# Shaping an antibody against a phage terminase small subunit

A surface that mixes charged and oily side chains poses a chemical problem: a binder must cover the hydrophobic parts without stranding the charges beside them. The small subunit of a phage terminase from Mycobacteriaceae presented such a site, with glutamates, basic residues and nonpolar groups spread over helices and loops.

Target sequence: MKKSPMPPKLGESGRALWRQVAEEFAIDEHERLVLVRACRTLDLIDQLQAVVDREGLIAESSQGSRAHPALTEMRQQQLVLVRLLKTLRLEFGEQQQAKPTTLRSVGA

Starting antibody Fv: VH: QVQLQESGPGLVKPSETLSLTCSVSGASISYYGWIWIRQPAGKGLEWIGRFTASGRIKYNPSLRSRVTMSVDTSKNQFSLKLTSVTAADTAVYYCARLLSSPRIKYLIDYWGQGTLVTVSS VL: DIQMTQSPATLSASVGDRVSITCRASQSISSYLAWYQQKPGKAPKLLIYKASTLQSGVPSRFSGSGSGSEFTLTISSLQPDDFAIYYCQQAYSPPLTFGQGTKVEIK

Backbone model:
């Protein structure tokens, strides 16, 4: 059977998204390039979340308290992710939690 | 131009295993998804299972414990086995091509002619 | 599993009539619905996919509409070749499920 090779250096979330799309659907090269970007954006969001988890929600400066810069960037990357997923025409429903099996396994 | 043909025994005894093969011409089996569907006499259509070009497989939960699908790319064929059959498994069995893409999700575009399998002692 | 419910079960009509068949899904399936025609002893034939896109080679008297959970197949002027059983099928997620069928028969 033929499938698109997973790009290197994806984190756990990026790999999960890749499998959900590239193993389930036939994608062309343009769709593949968009998917690679979506997977990497998702991993970046995870890294930004780890910064916030470590450093807290509020940053202090000489000009007062404000939201941590990683929160601001995380919000921007979530918007980028939504646009990338819309470009792939991926629709997320409540039933997107179930993961398909591979050829060598049966069931959920 | 894509053509599918089911083959296998038309009569199977209760408790035995139903085995069918779909022969595909006009397209390489490795580039597409493929599906088995059945229809009891005078009744509706029931999905049995499918696999994608990447080899990702999914079965109908109502049949999952008894069904196995496999592929032989060298013969351009895919197969169905259904174990422990009863009279309720008597039906016309169809193989078909399944297209899957993000834009259309799932589309069944070519069907075989169907083959009747009767489960009788 | 997504259940598909068709109505009516049987539809009696004359040549030239405009007929409509309704299909309802147990949850939203967006526009991922297909319609099939099946004649006795034959495999189903794809008529419409993605709710409203006509398959190549299907006469223009067939049309599909709807989105979300309610869909309609319409035959604008029924022809003798159109007396058959029609099935809807959700194409949104496995297991791919079919309606129970609508028999269109001559009045």
């Amino acid at each position: 059977m033929k499938k698109s090779p997973m790009p290197p250096k994806l984190g756990e979330s990026g790999r999960a998204l890749w499998r959900q799309v590239a193993e389930e659907f036939a994608i062309d090269e343009h769709e593949r390039l968009v998917l690679v970007r979506a997977c990497r954006t998702l991993d970046l969001i995870d890294q930004l979340q780890a910064v916030v988890d470590r450093e807290g929600l509020i940053a202090e400066s000489s000009q007062g308290s404000r939201a941590h810069p990683a929160l601001t960037e995380m919000r921007q990357q979530q918007l980028v992710l939504v646009r990338l997923l819309k470009t792939l025409r991926l629709e997320f429903g409540e039933q997107q939690q179930a993961k398909p099996t591979t050829l060598r396994s049966v069931g959920a | 131009q894509v053509q599918l043909q089911e083959s296998g025994p038309g009569l199977v005894k209760p408790s035995e295993t139903l085995s069918l093969t779909c022969s595909v011409s006009g397209a390489s089996i490795s580039y597409y998804g493929w599906i088995w569907i059945r229809q009891p006499a005078g009744k509706g259509l029931e999905w049995i299972g499918r696999f994608t070009a990447s080899g990702r497989i999914k079965y109908n939960p109502s049949l999952r414990s008894r069904v196995t699908m496999s592929v032989d790319t060298s013969k351009n064929q895919f197969s169905l086995k259904l174990t422990s059959v009863t009279a309720a498994d008597t039906a016309v069995y169809y193989c078909a091509r399944l297209l899957s893409s993000p834009r259309i999700k799932y589309l069944i575009d070519y069907w075989g002619q169907g083959t009747l399998v009767t489960v009788s002692s | 599993d997504i259940q598909m419910t068709q109505s009516p079960a049987t539809l009696s009509a004359s040549v030239g009539d405009r007929v409509s068949i309704t299909c309802r899904a147990s949850q939203s399936i967006s526009s991922y619905l297909a319609w099939y025609q099946q004649k006795p002893g034959k495999a189903p034939k794809l008529l419409i996919y993605k709710a409203s896109t006509l398959q190549s080679g299907v006469p223009s008297r067939f049309s599909g509409s709807g989105s979300g959970s309610e869909f309609t197949l319409t035959i604008s002027s029924l022809q003798p070749d159109d007396f058959a059983i029609y099935y809807c099928q959700q194409a949104y997620s496995p297991p791919l499920t079919f309606g129970q069928g609508t028999k269109v028969e001559i009045k």

Residues are numbered sequentially along each chain, not by an antibody scheme. All structures and outcomes were computed, with a predicted interface deciding each verdict in place of an experiment. Each design was built on, and compared with, the best one so far, called the baseline.

## CDR-H2 and the target's glutamates

The first design changed heavy-chain T to K at position 52 and G to Q at position 55. The threonine had hydrogen-bonded to the backbone of target E23 and packed against E24, while the glycine grazed M1. The modelled interface deteriorated, and no reliable pose emerged. Lysine may have been too long for a close backbone contact, although replacing the flexible glycine could also have strained the loop.

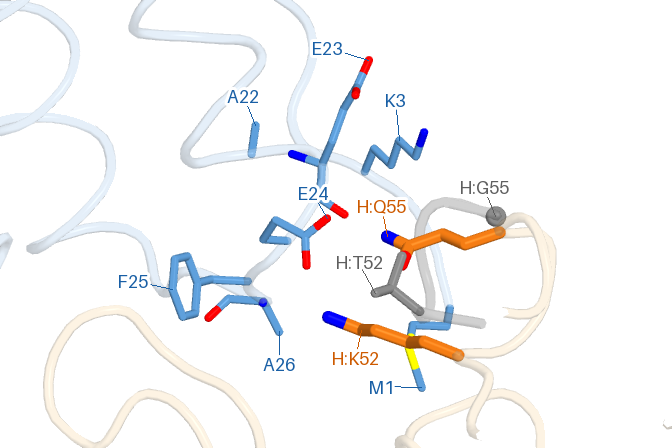
Heavy-chain T to K at 52 and G to Q at 55 near target M1, E23 and E24, with old side chains gray, new ones orange and target residues blue. In every panel, a dashed line is a polar contact in that particular model; the text counts only contacts that most of the models share.

Next came heavy-chain S to T at position 54 and R to T at position 56. The serine had touched target K3 and bonded to the E23 backbone. The arginine had bonded to the R19 backbone, lain against E23 and formed a salt bridge with E24. This pair also made the modelled interface deteriorate, leaving the pose uncertain. Threonine has neither arginine's reach nor its charge, a plausible cause.

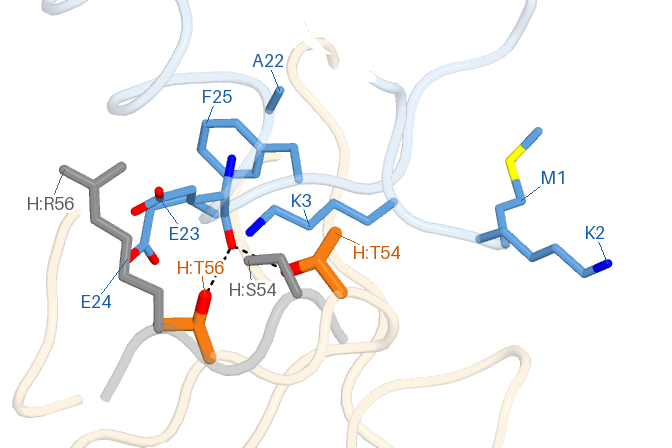
Heavy-chain S to T at 54 and R to T at 56 beside target K3, E23 and E24.

Heavy-chain R to K at position 50 was paired with Y to H at position 106. Both original residues had engaged target E24, the arginine through a salt bridge and the tyrosine through a hydrogen bond and packing that extended to F25. The modelled interface deteriorated, with no dependable placement. Since lysine kept the charge, the exact geometry around E24 may have mattered.

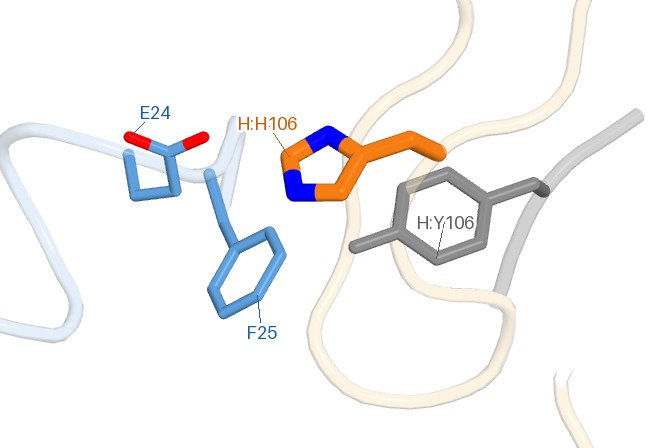
Heavy-chain Y to H at 106 with target E24 and F25.

## CDR-H1, CDR-H3 and the surroundings of target F25

Another design combined heavy-chain Y to Q at position 32 with K to F at position 105. The tyrosine had only brushed target M1, and the lysine F25 and E91. Deterioration of the modelled interface followed, and the binder found no convincing pose. Such faint contacts did not explain the loss.

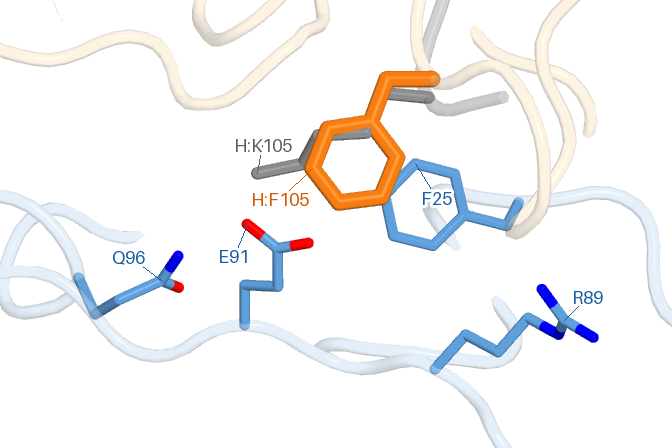
Heavy-chain K to F at 105, overlaid on the earlier pose near target F25, R89 and E91.

Heavy-chain S to N at position 100 came with Y to F at position 106. The serine had hydrogen-bonded to the backbones of target E24 and A26 and rested on F25; the tyrosine had bonded to E24 and packed on E24 and F25. The modelled interface deteriorated and could not be placed with confidence. Phenylalanine lacks the hydroxyl for that bond, and asparagine may have crowded the backbone pairing.

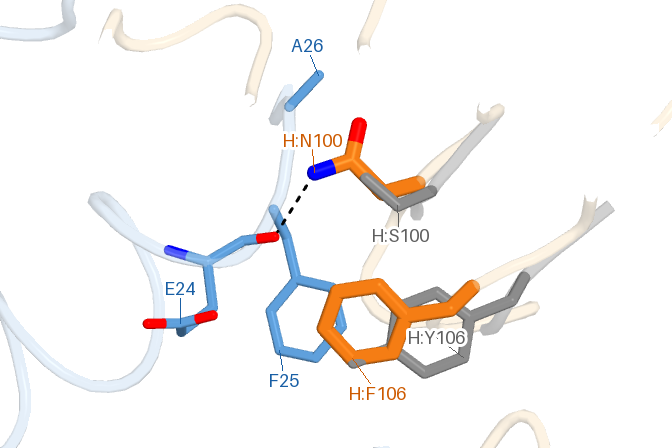
Heavy-chain S to N at 100 and Y to F at 106 beside target E24, F25 and A26.

The following substitutions were heavy-chain Y to D at position 31 and S to T at position 101. The tyrosine had leaned on target K2, and the serine had skimmed F25 and A26. The modelled interface improved, making this the baseline. In a shifted pose, the aspartate formed a salt bridge with K2, while the threonine remained peripheral. Charge pairing was the likelier explanation, though neither substitution was tested alone.

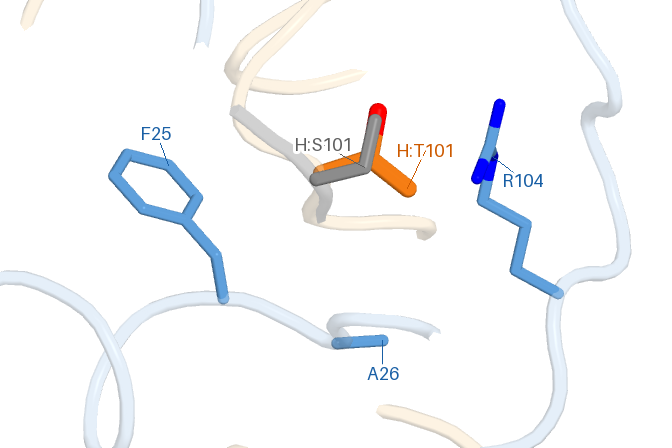
Heavy-chain S to T at 101 near target F25 and A26, with the old binder overlaid on the new pose.

Heavy-chain R to N at position 103 was then tried with Y to M at position 106. In this baseline, the arginine formed a salt bridge with target E31 but pressed against the like-charged R89, and the tyrosine still held E24 and F25. The modelled interface deteriorated sharply, yielding no trustworthy pose. Losing the tyrosine's ring and hydroxyl may have outweighed any relief from repulsion.

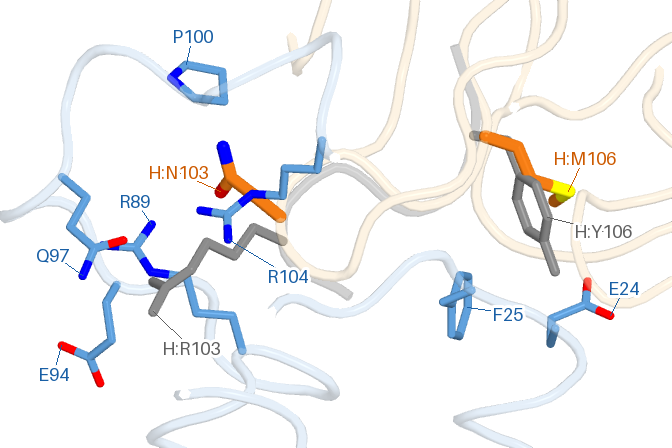
Heavy-chain R to N at 103 and Y to M at 106, overlaid on the earlier pose near target E24, F25 and R89.

The next design introduced heavy-chain P to L at position 102 and K to R at position 105. The proline had packed against target F25, I27 and E31, and the lysine against F25. With these the modelled interface improved, and both were carried forward. Leucine kept the proline's partners and added V21, L88 and L90, while arginine stayed on F25. The pose shifted, and heavy-chain D31, F51 and A53 lost their contacts with target M1 and K2. Fuller coverage of the hydrophobic patch probably more than compensated.

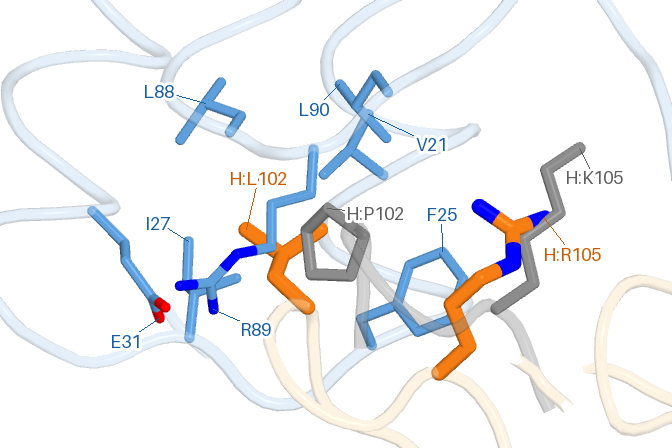
Heavy-chain P to L at 102 and K to R at 105 among target V21, F25, I27, L88 and L90.

## The target's N-terminus and the loop around R89

Heavy-chain A to I at position 53 accompanied light-chain Y to E at position 32. The old residues had made only glancing contact, with target M1 and R89 respectively. The modelled interface held about level, so the baseline stayed. Isoleucine packed on target M1, E24 and F25, and glutamate formed a salt bridge with R89 and touched S105 and G107. As the pose moved, heavy-chain R56 exchanged its bonds to target R19 and E24 for a salt bridge with E23. Gains and losses apparently cancelled.

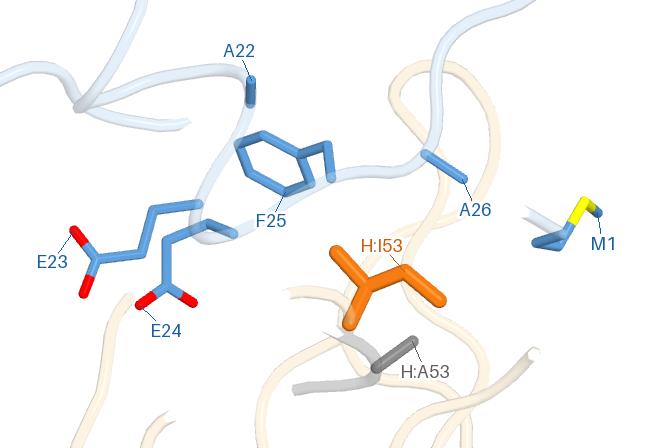
Heavy-chain A to I at 53 with target M1, E24 and F25.

Heavy-chain R to E at position 103 was combined with light-chain P to S at position 95. By then the arginine's only notable contact was an approach to the like-charged target R89, and the proline had no steady partner. The modelled interface improved, and this design became the baseline. Glutamate merely grazed R89, and serine made no lasting contact. The pose shifted, restoring the contacts of heavy-chain D31, F51 and A53 and ending a close approach of light-chain K50 to target R89. Reduced repulsion was a reasonable inference, although the serine could have contributed indirectly.

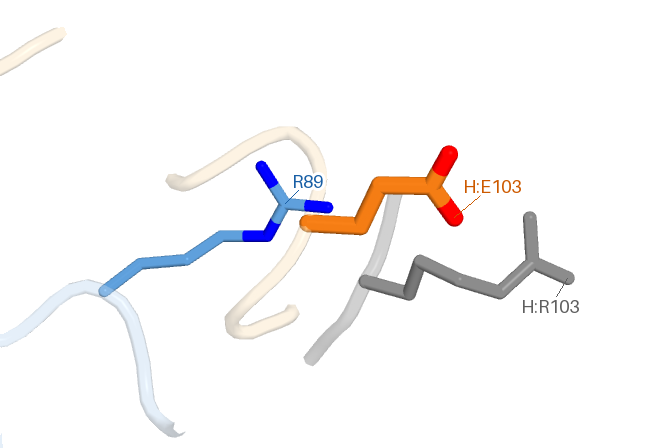
Heavy-chain R to E at 103 beside target R89.

Then came heavy-chain F to I at position 51 and R to L at position 105. The phenylalanine had packed on target M1, and the arginine now formed a salt bridge with E94. A large deterioration of the modelled interface resulted. Isoleucine had no stable target contact, and leucine lay against F25 with no charge to offer E94. In the altered pose, heavy-chain D31 and T52 also lost their partners, suggesting that the damage spread beyond the substituted sites.

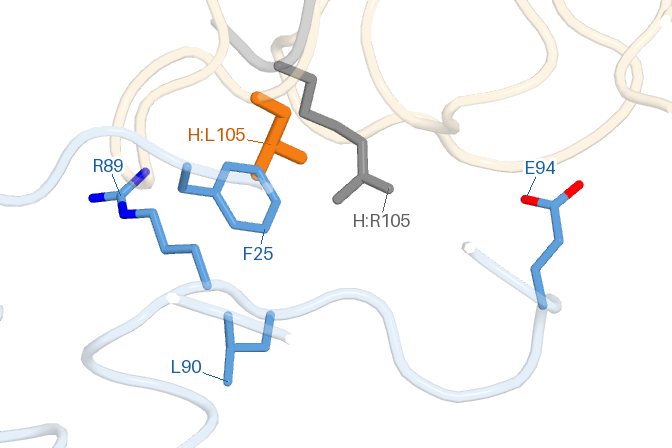
Heavy-chain R to L at 105 near target F25, L90 and E94.

## The CDR-H3 loop and its neighbours

Heavy-chain S to N at position 30 went in with L to Q at position 102. The serine had rested on target M1, and the leucine on V21, F25, I27, E31, L88 and L90. The modelled interface deteriorated severely, without a credible pose. Glutamine's polar amide was probably ill suited to the largely oily patch that proline and leucine had both occupied.

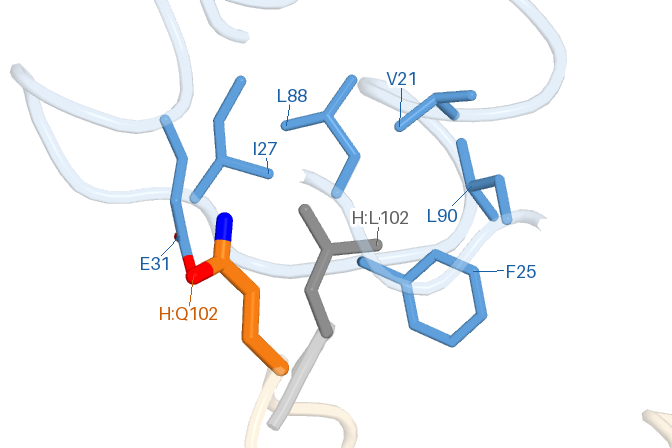
Heavy-chain L to Q at 102, overlaid on the earlier pose among target V21, F25, I27, L88 and L90.

Adjacent heavy-chain residues were changed together, R to F at position 105 and Y to V at position 106. The arginine had paired with target E94, and the tyrosine had bonded to E24 and packed on F25. Here the modelled interface deteriorated greatly, and the pose was unresolved. Neither new side chain could hydrogen-bond to a glutamate, which likely contributed.

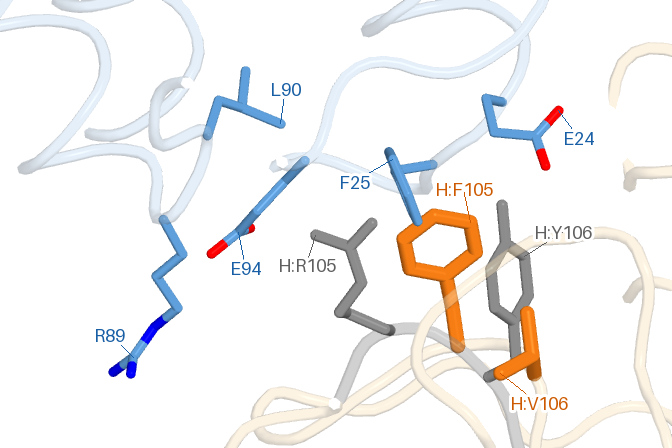
Heavy-chain R to F at 105 and Y to V at 106, overlaid on the earlier pose near target E24, F25 and E94.

Leucine was tried at two heavy-chain sites, K to L at position 58 and T to L at position 101. The lysine had lightly touched target Q97, and the threonine F25 and A26. The modelled interface deteriorated. The leucines packed on target A98 and A26 respectively, and light-chain Y92 gained a hydrogen bond to target E91, but light-chain K50 again neared target R89. That repulsion may have counted, though the contacts gave no clear explanation.

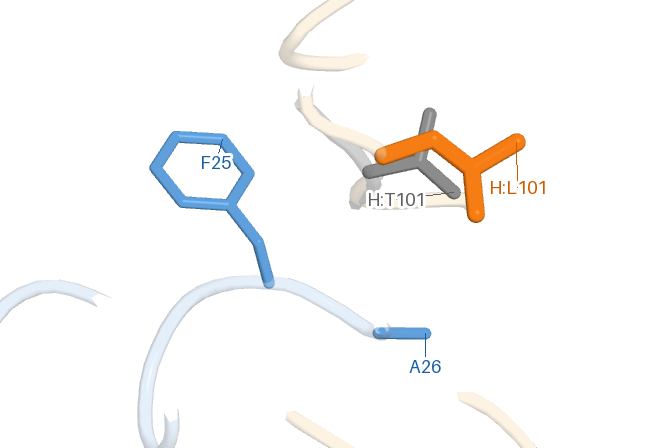
Heavy-chain T to L at 101 beside target F25 and A26.

Heavy-chain Y to M at position 32 was joined by S to E at position 100. The tyrosine had grazed target M1, while the serine had bonded to the E24 and A26 backbones and packed on F25. The outcome was a deterioration of the modelled interface. Methionine had no steady contact; glutamate kept F25 and A26 but lost the bond to E24. The pose shifted, costing heavy-chain D31, F51 and T52 contacts too. Like asparagine earlier, glutamate may have been too large to stand in for serine.

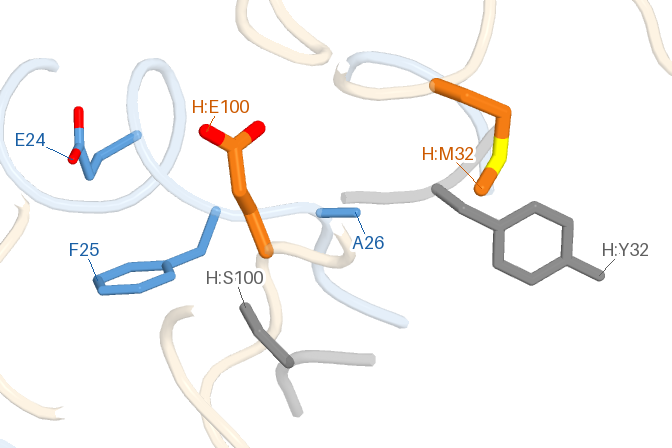
Heavy-chain S to E at 100 and Y to M at 32 with target E24, F25 and A26.

## What the target wanted

The best design carried heavy-chain D31, T101, L102, E103 and R105, with light-chain S95. Its modelled interface improved greatly over the start and was predicted with moderate confidence.

Final sequence: VH: QVQLQESGPGLVKPSETLSLTCSVSGASISDYGWIWIRQPAGKGLEWIGRFTASGRIKYNPSLRSRVTMSVDTSKNQFSLKLTSVTAADTAVYYCARLLSTLEIRYLIDYWGQGTLVTVSS VL: DIQMTQSPATLSASVGDRVSITCRASQSISSYLAWYQQKPGKAPKLLIYKASTLQSGVPSRFSGSGSGSEFTLTISSLQPDDFAIYYCQQAYSPSLTFGQGTKVEIK

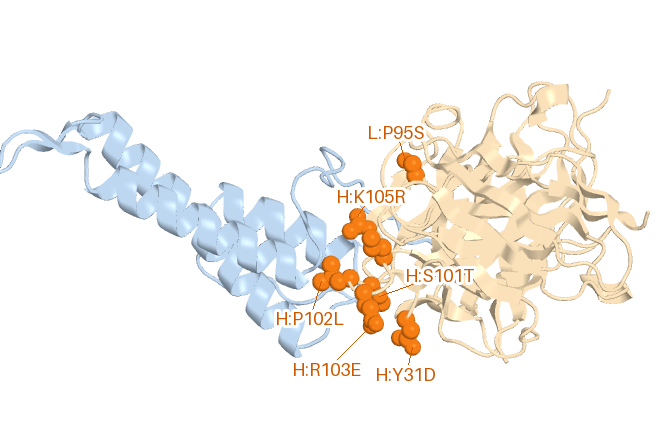
The final complex, with the target pale blue, the binder pale orange and side chains that differ from the start as orange spheres.

Because substitutions came in pairs, each positional preference was an inference. The predictions favored surrounding target E24 with heavy-chain R50, R56 and Y106, and every design that replaced one of them fared worse. Small hydroxyl side chains at heavy-chain positions 52, 54 and 100 suited the target backbone at E23 and E24, and a hydrophobic leucine at heavy-chain 102 suited the patch of target V21, F25, I27, L88 and L90.

Around this core, the predictions favored an acid at heavy-chain 31 for target K2, phenylalanine at heavy-chain 51 for target M1, and arginine at heavy-chain 105 for target E94, which light-chain Y92 also engaged. They argued against positive charge near target R89, a polar side chain in the hydrophobic patch, nonpolar replacements at heavy-chain 105, and added bulk where small residues met the target's backbone.